Mutational analysis of a minibinder against a Sel1 repeat family protein

The target is a Sel1 repeat family protein from Thalassiosira oceanica, possibly a single domain of it.

Target sequence: MAKAFRHFEEAAMSGHVPARYKLGYMECEAGNYDLALQHWMIAAKMGEENSLNLVKSLFVAGLATKADYAAALRGYQSAIEEMSSPDRDKAENIGS

Starting minibinder sequence: SPSSEAAVIRRAFAKLLRILERIADNNKDNGHRHHGEEESEEAQEAIRLLRRIMRQFDRDFRRDADDQ

Modelled complex:
Amino acid sequence: MAKAFRHFEEAAMSGHVPARYKLGYMECEAGNYDLALQHWMIAAKMGEENSLNLVKSLFVAGLATKADYAAALRGYQSAIEEMSSPDRDKAENIGS
Amino acid sequence: SPSSEAAVIRRAFAKLLRILERIADNNKDNGHRHHGEEESEEAQEAIRLLRRIMRQFDRDFRRDADDQ
């Protein structure tokens, strides 16, 4: 268990979105809601929908602020818009 | 250990659900005097959302646990 937790922490430091999502649960179970929030906000801002919804759940539970949820939502929306733009216009198609 | 990790995740869900359920019920029982209706509705929506996430987790974990 300690090895798995440290492994996920190392992956999260490299920006690995699935590891951050899982770290949030481990911190939440340990009662570290501030750290869980931090992990889930980062994942949400990278486009991970479940993490956005978990930030909302923390807000409703009184464990996160309205500002936290609003920032996560803005970041999530920005990430979603950014993802659809690159997929639509591959350089090969334009360079014909 | 994947089953150990899944147990931690399930306990985290249970903690959040318990907090949200207490908020939803407390406003109804303890006198319904004030603005409990809005808080109860928000808590009920959050419970539905969290349960949806839990169902998705259970599906994903079941696939990963096929080795068991």
């Amino acid at each position: 268990m300690a090895k798995a937790f440290r492994h996920f922490e190392e992956a999260a430091m490299s920006g690995h979105v699935p590891a951050r999502y899982k770290l949030g649960y481990m911190e939440c179970e340990a009662g570290n809601y501030d750290l869980a929030l931090q992990h889930w906000m980062i994942a949400a801002k990278m486009g991970e929908e479940n993490s956005l919804n978990l930030v909302k759940s923390l807000f409703v539970a009184g464990l996160a602020t309205k500002a936290d949820y609003a920032a996560a939502l803005r970041g999530y929306q920005s990430a979603i818009e950014e993802m659809s733009s690159p997929d639509r216009d591959k350089a090969e198609n334009i360079g014909s | 250990s994947p089953s150990s990790e899944a147990a931690v995740i399930r306990r985290a869900f249970a903690k959040l659900l318990r907090i949200l359920e207490r908020i939803a019920d407390n406003n109804k029982d303890n006198g319904h005097r004030h603005h409990g209706e809005e808080e109860s509705e928000e808590a009920q929506e959050a419970i539905r959302l969290l349960r949806r996430i839990m169902r998705q987790f259970d599906r994903d974990f079941r696939r990963d646990a096929d080795d068991q």

Every structure and binding outcome described here is computed, and none is measured.

The first variant carries L16N in helix 1 of the binder, where L16 packs against target C28. It is predicted to bind far worse than the starting design, which remains the template. No reliable complex emerges. Asparagine is close to leucine in size but polar, so the result suggests that this site needs a hydrophobic side chain.

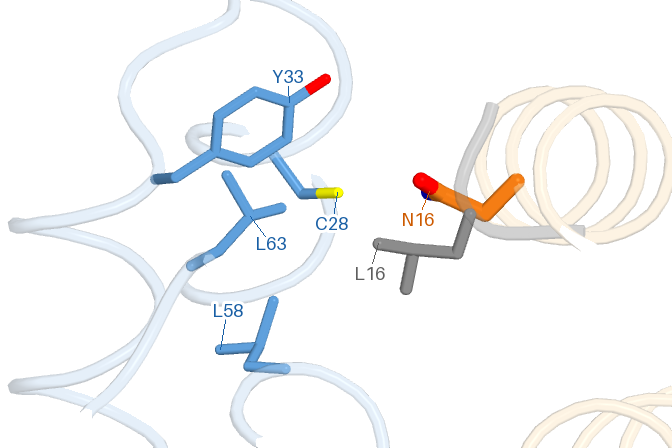
L16N is overlaid on the template's pose near target C28, Y33, L58 and L63, with the old side chain in gray, the new one in orange and target residues in blue. These views use one predicted model apiece and draw its polar contacts as dashes; some don't hold up in repeat predictions, and the text doesn't count them.

L49M replaces a leucine in binder helix 2 that rests against target N53. The mutation is expected to enhance affinity, and this variant becomes the template. M49 keeps the contact with N53 and also reaches target K56. Its longer, more flexible side chain may account for the gain by lying along the hydrocarbon part of that lysine.

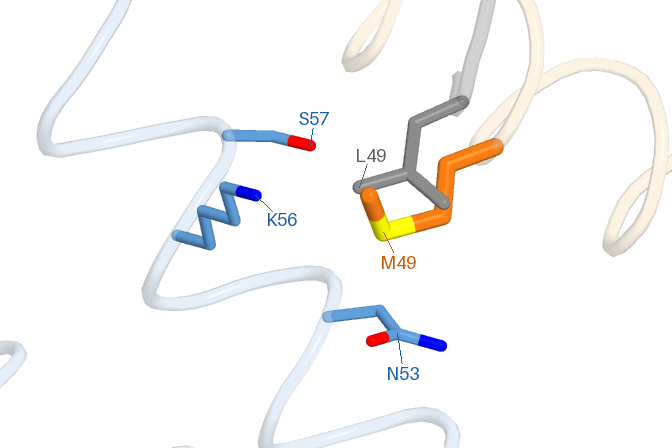
L49M is shown with target N53, K56 and S57.

Binder E42, also in helix 2, lies against target V60. With E42L, the design is predicted to bind much worse, and the template is retained. The variant has no dependable binding pose. Leucine might seem a natural partner for valine, and the contacts do not explain the loss. One possibility is that the position is partly exposed and suits a charged side chain.

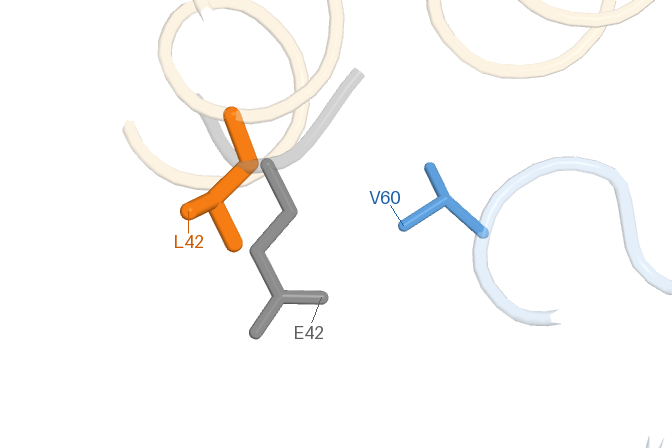
E42L is superimposed on the template's pose beside target V60.

The next variant combines V8I, E39R and E41R. V8, in helix 1, touches target M26 and E29, while the two helix 2 glutamates have no persistent contact with the target. The combination is predicted to bind better, and all three mutations enter the template. I8 keeps both partners, R39 grazes target V60, and R41 makes no lasting contact. Binder E5 stops packing against target K22. The larger isoleucine may fill its site more fully, and the arginines make the binder's charge more positive, but these effects cannot be separated.

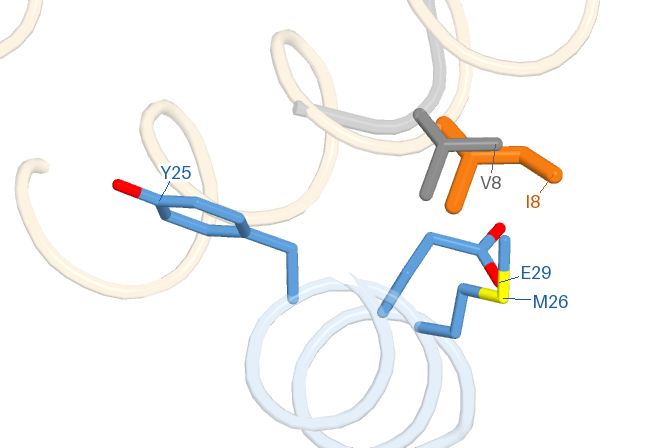
V8I is shown with target Y25, M26 and E29.

A12T, L16E and L20F together alter the contact face of helix 1. In the template, A12 sits against target Y25, C28 and E29, L16 against target C28 and W40, and L20 against target V60 and A61. A large reduction in affinity is expected, so none is kept. The complex cannot be modelled with confidence. A charge at position 16 is a plausible cause, given the result with asparagine, although the added bulk at 12 and 20 could also interfere.

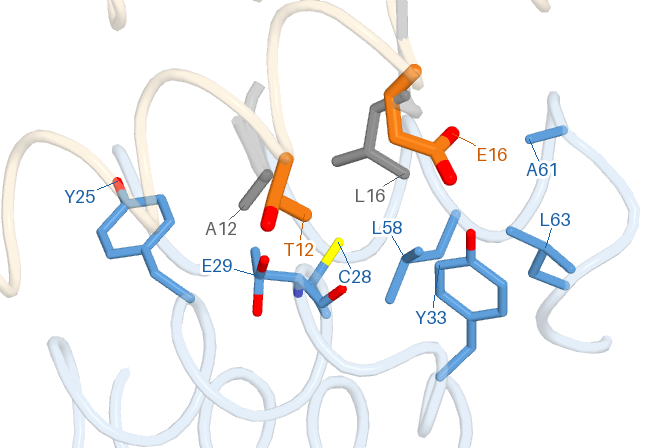
L16E and A12T are overlaid on the template's pose among target Y25, C28, E29, Y33, L58, A61 and L63.

Another variant introduces I9M and I19M in helix 1 and L50V in helix 2. The original residues contact target Y25, A61 and S57, respectively. This design is predicted to bind worse and is set aside. M9 adds target K22 to its contact with Y25, M19 moves from A61 to target Y33 and L63, and V50 only brushes S57. Elsewhere, binder I53 gains contact with target L54, but binder E5 loses target M26 and binder L16 loses target C28. The shorter side chain at 50 may loosen the fit, though it is not tested alone.

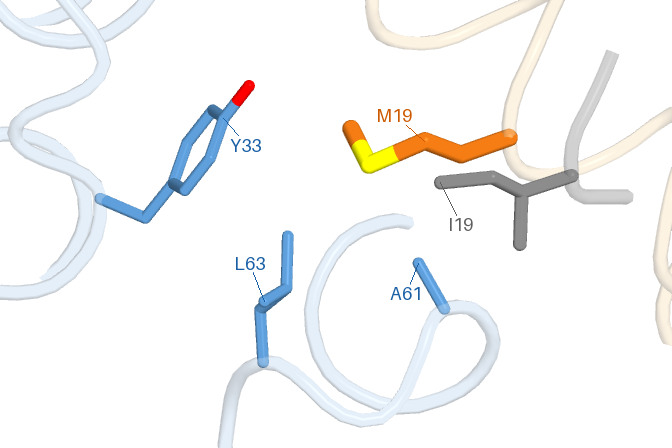
I19M is shown with target Y33, A61 and L63.

I9T, L16K, E42P and L50A span both helices. Beforehand, I9 packs against target Y25, L16 against target C28 and W40, and L50 against target S57, while E42 lightly touches target V60. The variant is predicted to bind far worse, leaving the template unchanged. It yields no credible pose, and several causes are possible. Lysine puts a charge into a hydrophobic contact, threonine and alanine remove nonpolar surface, and proline tends to break a helix.

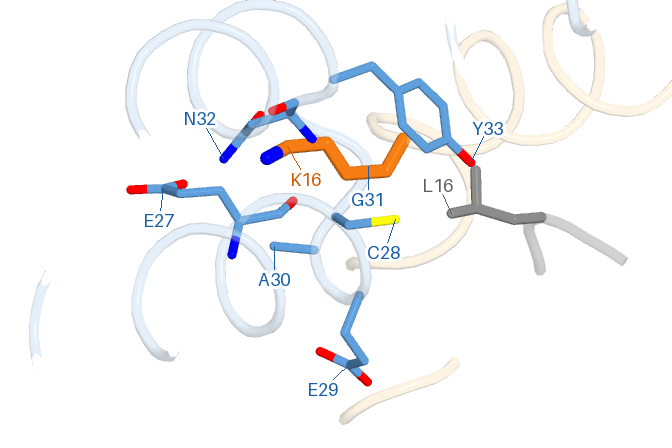
L16K is superimposed on the template's pose near target residues E27 through Y33.

In the variant with I8G, K28A and L50V, the replaced I8 contacts target M26 and E29, and L50 contacts target S57. Binder K28, in helix 1, has no regular partner on the target. These mutations are expected to reduce affinity sharply and are discarded. G8 loses M26 and scarcely meets E29, V50 has only a marginal contact with S57, and A28 has no steady one. Binder K15 stops packing against E29. As in the earlier L50V variant, binder L16 loses target C28 while binder I53 gains target L54, hinting that position 50 influences how the helices sit. Glycine probably adds to the loss by removing a side chain and weakening the helix.

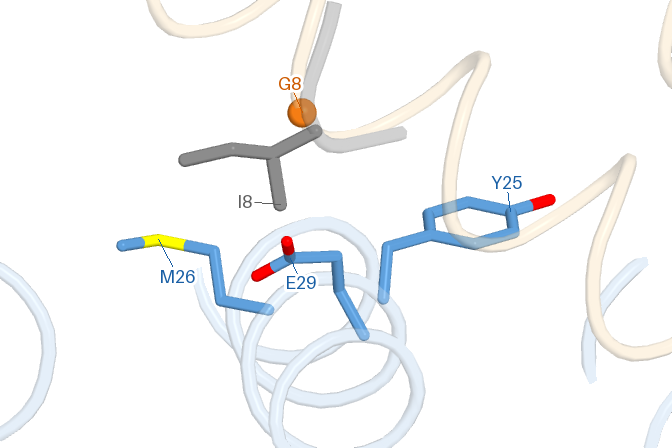
I8G is shown with target Y25, M26 and E29.

F13L in helix 1 is combined with G36A, M49D and F61V in helix 2. F13 lies against target Y25 and M49 against target N53 and K56, whereas G36 and F61 form no stable target contacts. The set is expected to enhance affinity, and this variant becomes the template. L13 retains Y25, D49 retains only N53, and A36 and V61 still lack steady partners. Binder E45 now forms a salt bridge with K56, and binder E42 and A46 pack against target V60 and S57, although binder K15 no longer packs against target E29. Replacing methionine may free K56 to pair with E45, and alanine at 36 may stabilize the helix. No single mutation can be credited, but position 49 evidently need not be hydrophobic.

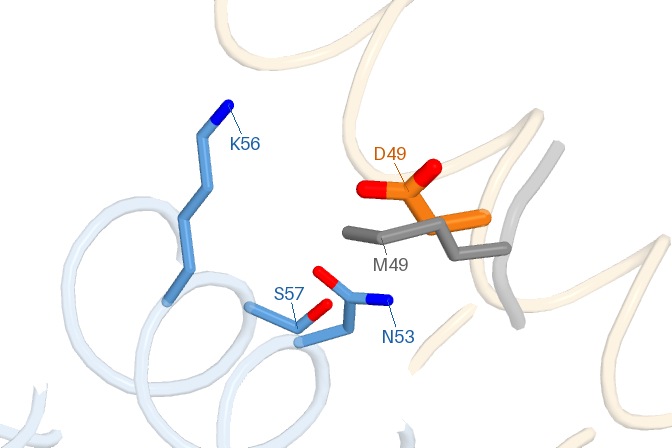
M49D is shown with target N53, K56 and S57.

S3P changes a residue at the start of helix 1 that has no sustained contact with the target. Predicted affinity is essentially unchanged, and the template keeps its serine. P3 likewise makes no lasting contact. Proline is often tolerated in the first turn of a helix, which may explain the neutral result.

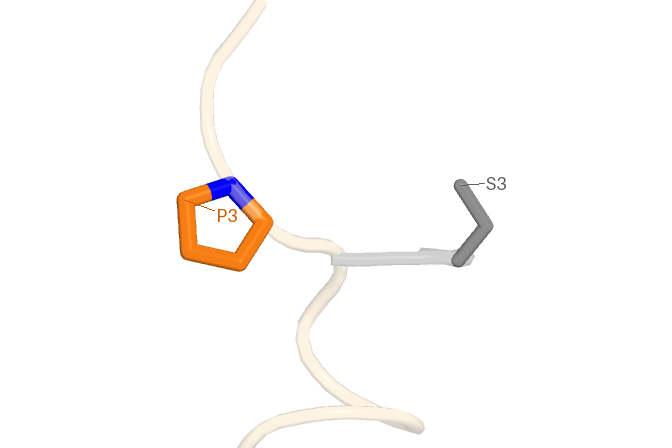
S3P is shown with the template laid onto the variant's pose, and no target residue is near enough to be drawn.

The variant with I9W, L13W, I19L and I53Y replaces four aliphatic residues. In helix 1, I9 and L13 both touch target Y25 and I19 touches target A61; in helix 2, I53 touches target N50 and L54. It is predicted to bind much worse and is not carried forward. No well-defined complex is obtained. Three large aromatic side chains probably crowd the interface, especially the two tryptophans next to the same tyrosine.

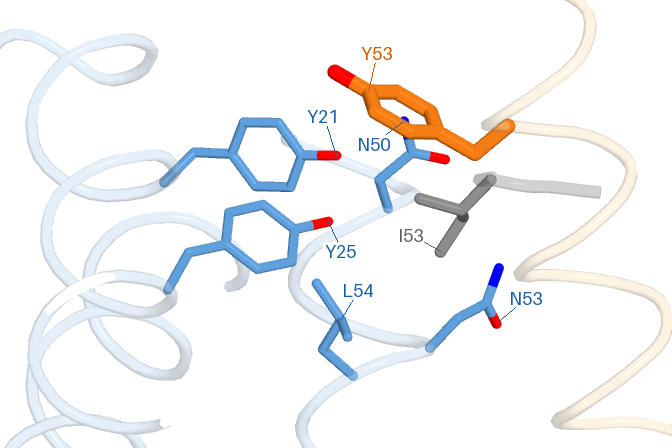
I53Y is overlaid on the template's pose near target Y21, Y25, N50, N53 and L54.

A12I, D49E and I53M are tested together. A12 is in contact with target Y25, C28 and E29, D49 with target N53, and I53 with target N50 and L54. The expected effect is a large reduction in affinity, so the template stands. I12 and M53 keep their partners, while E49 barely reaches N53. Binder K15 loses its hydrogen bond to the backbone of E29, and binder L16 exchanges target C28 and W40 for target L58. These changes near position 12 suggest that isoleucine wedges helix 1 away from the target, though the other mutations may contribute.

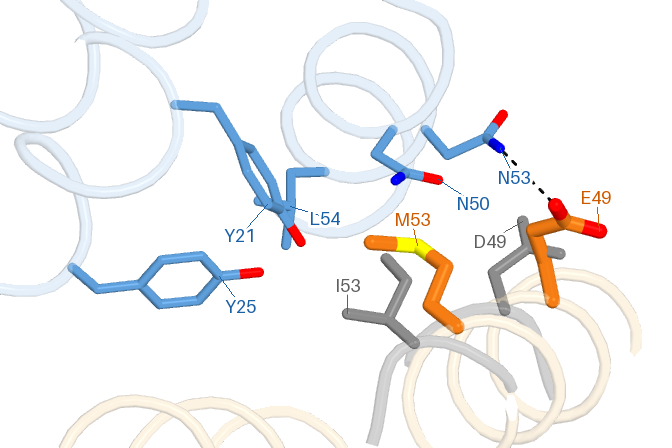
I53M and D49E are shown with target Y21, Y25, N50, N53 and L54.

L16V, R39E and E42D form the next combination. In the current template, L16 packs against target C28 and W40, R39 hydrogen-bonds to the backbone of target V60, and E42 rests against V60. This variant is predicted to bind worse and is dropped. The pose shifts, with V16 contacting target L58 in place of C28 and W40. E39 has no steady contact, D42 stays against V60, and binder K15 regains its packing with target E29. Valine is probably too short to fill the leucine's site, and glutamate cannot donate the hydrogen bond that arginine supplies.

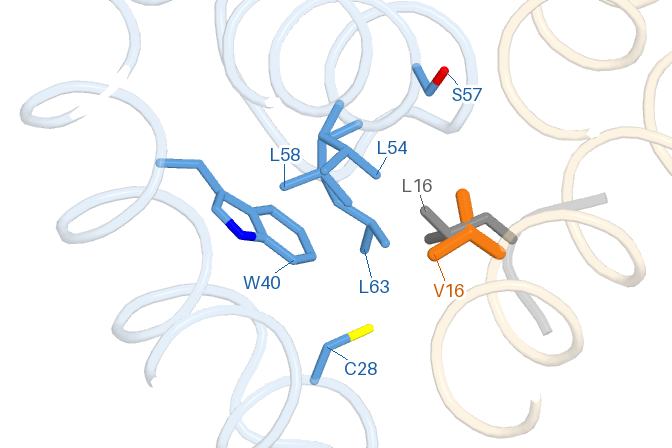
L16V is shown with target C28, W40, L54, S57, L58 and L63.

A further variant carries S1A, I9V, R52N and Q56T. I9 contacts target Y25, and Q56 in helix 2 hydrogen-bonds to target N50. Neither the terminal S1 nor R52 in helix 2 engages the target consistently. The mutations are expected to reduce affinity, and the template is kept. V9 still touches Y25, but T56 loses the hydrogen bond, and A1 and N52 gain no partners. Threonine is likely too short to reach N50, and valine offers the tyrosine less surface, so either could underlie the loss.

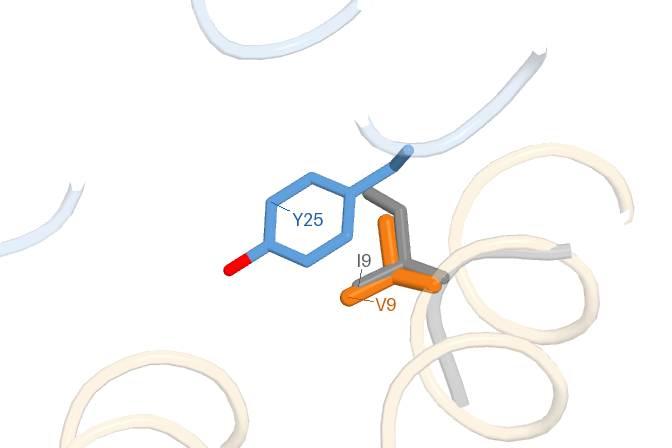
I9V is shown with target Y25.

A46L replaces the helix 2 alanine that packs against target S57. On its own, this mutation is predicted to make binding far worse, and it is rejected. L46 touches target K56, S57 and V60, and binder K15 again packs against target E29. However, binder E45 loses its salt bridge with K56, binder D49 loses target N53, and binder I53 loses target L54. The leucine appears to prop helix 2 away from the target, gaining local contacts at the expense of those along the helix.

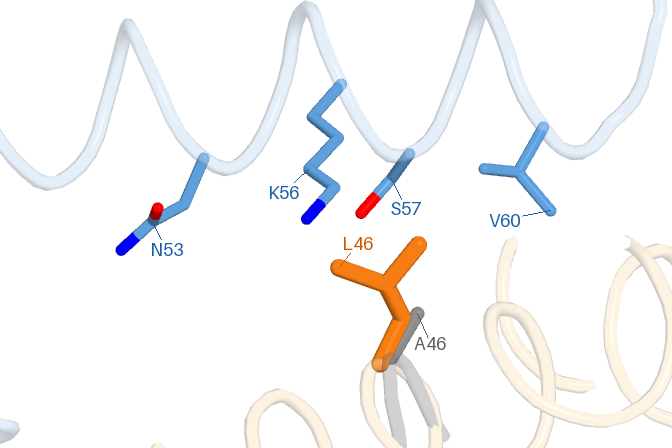
A46L is shown with target N53, K56, S57 and V60, with the template laid onto the variant's pose.

I19M is tested alone, replacing the helix 1 isoleucine that touches target A61. The variant is predicted to bind about as well as the template, which keeps I19. M19 again reaches target Y33 and L63, while binder E42 and A46 lose their contacts with target V60 and S57. These gains and losses may cancel. The result also suggests that I9M or L50V mattered more in the earlier combination with I19M, although the template has since changed.

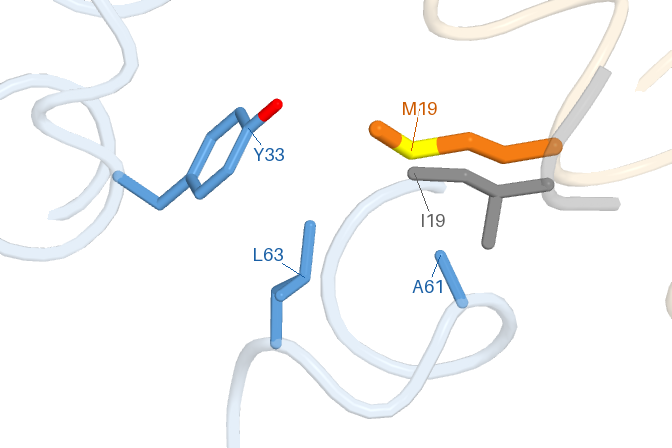
I19M is shown beside target Y33, A61 and L63.

R39L, A43W and A46Q all fall in helix 2. R39 hydrogen-bonds to the backbone of target V60, A43 lightly touches V60, and A46 sits against target S57. A steep reduction in affinity is expected, and the template is unchanged. The variant adopts no reliable pose. Leucine cannot make the arginine's hydrogen bond, and the larger residues at 43 and 46 probably obstruct close approach, in line with A46L.

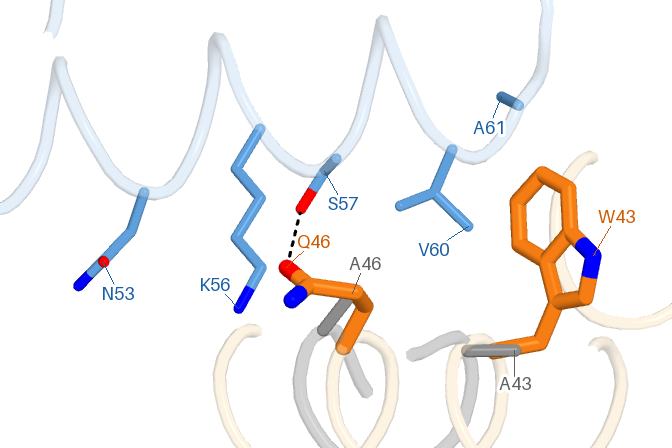
A46Q and A43W are shown with target N53, K56, S57, V60 and A61.

The best design overall is the template established by F13L, G36A, M49D and F61V. It differs from the start by V8I, F13L, G36A, E39R, E41R, L49D and F61V. It is predicted to bind far better than the starting design, and its interface is modelled with confidence.

Final minibinder sequence: SPSSEAAIIRRALAKLLRILERIADNNKDNGHRHHAEERSREAQEAIRDLRRIMRQFDRDVRRDADDQ

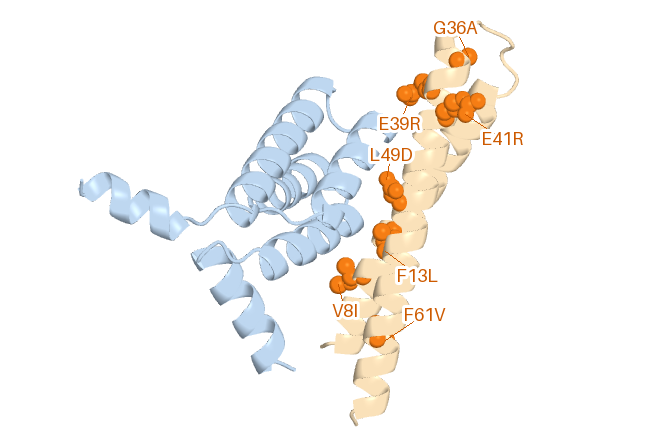
The final complex is shown with the target in pale blue, the binder in pale orange and the side chains that differ from the start as orange spheres.

The predictions favor a binder that presents medium-sized hydrophobic side chains from two helices. Binder L16, against target C28 and W40, has the most consistent support, since every variant replacing it is predicted to bind worse. Around it, binder I8 covers target M26 and E29, binder I9 and L13 meet target Y25, and binder I19, L20 and I23 gather around target A61. On helix 2, binder L50 and I53 cover target N50, L54 and S57. Alanine is favored where the helices approach the target closely, most clearly at binder position 46 and probably at 12.

Polar contacts border this surface in the favored design. Binder R11 and E45 form salt bridges with target E29 and K56. Binder K15 hydrogen-bonds to the target backbone at C28 and E29, binder R39 to the backbone at V60, and binder Q56 to target N50. Binder D49 lies against target N53, and glutamate is preferred to leucine at binder position 42.

The predictions argue against a polar or charged residue at binder position 16 and added bulk at 46. With less certainty, because the mutations occur only in combinations, they also disfavor bulk at 12 and 43, large aromatics at 9, 13 and 53, glycine at 8, and shorter side chains at 16, 50 and 56. Extra contacts at one position are not expected to help if they keep the rest of the helix from seating against the target.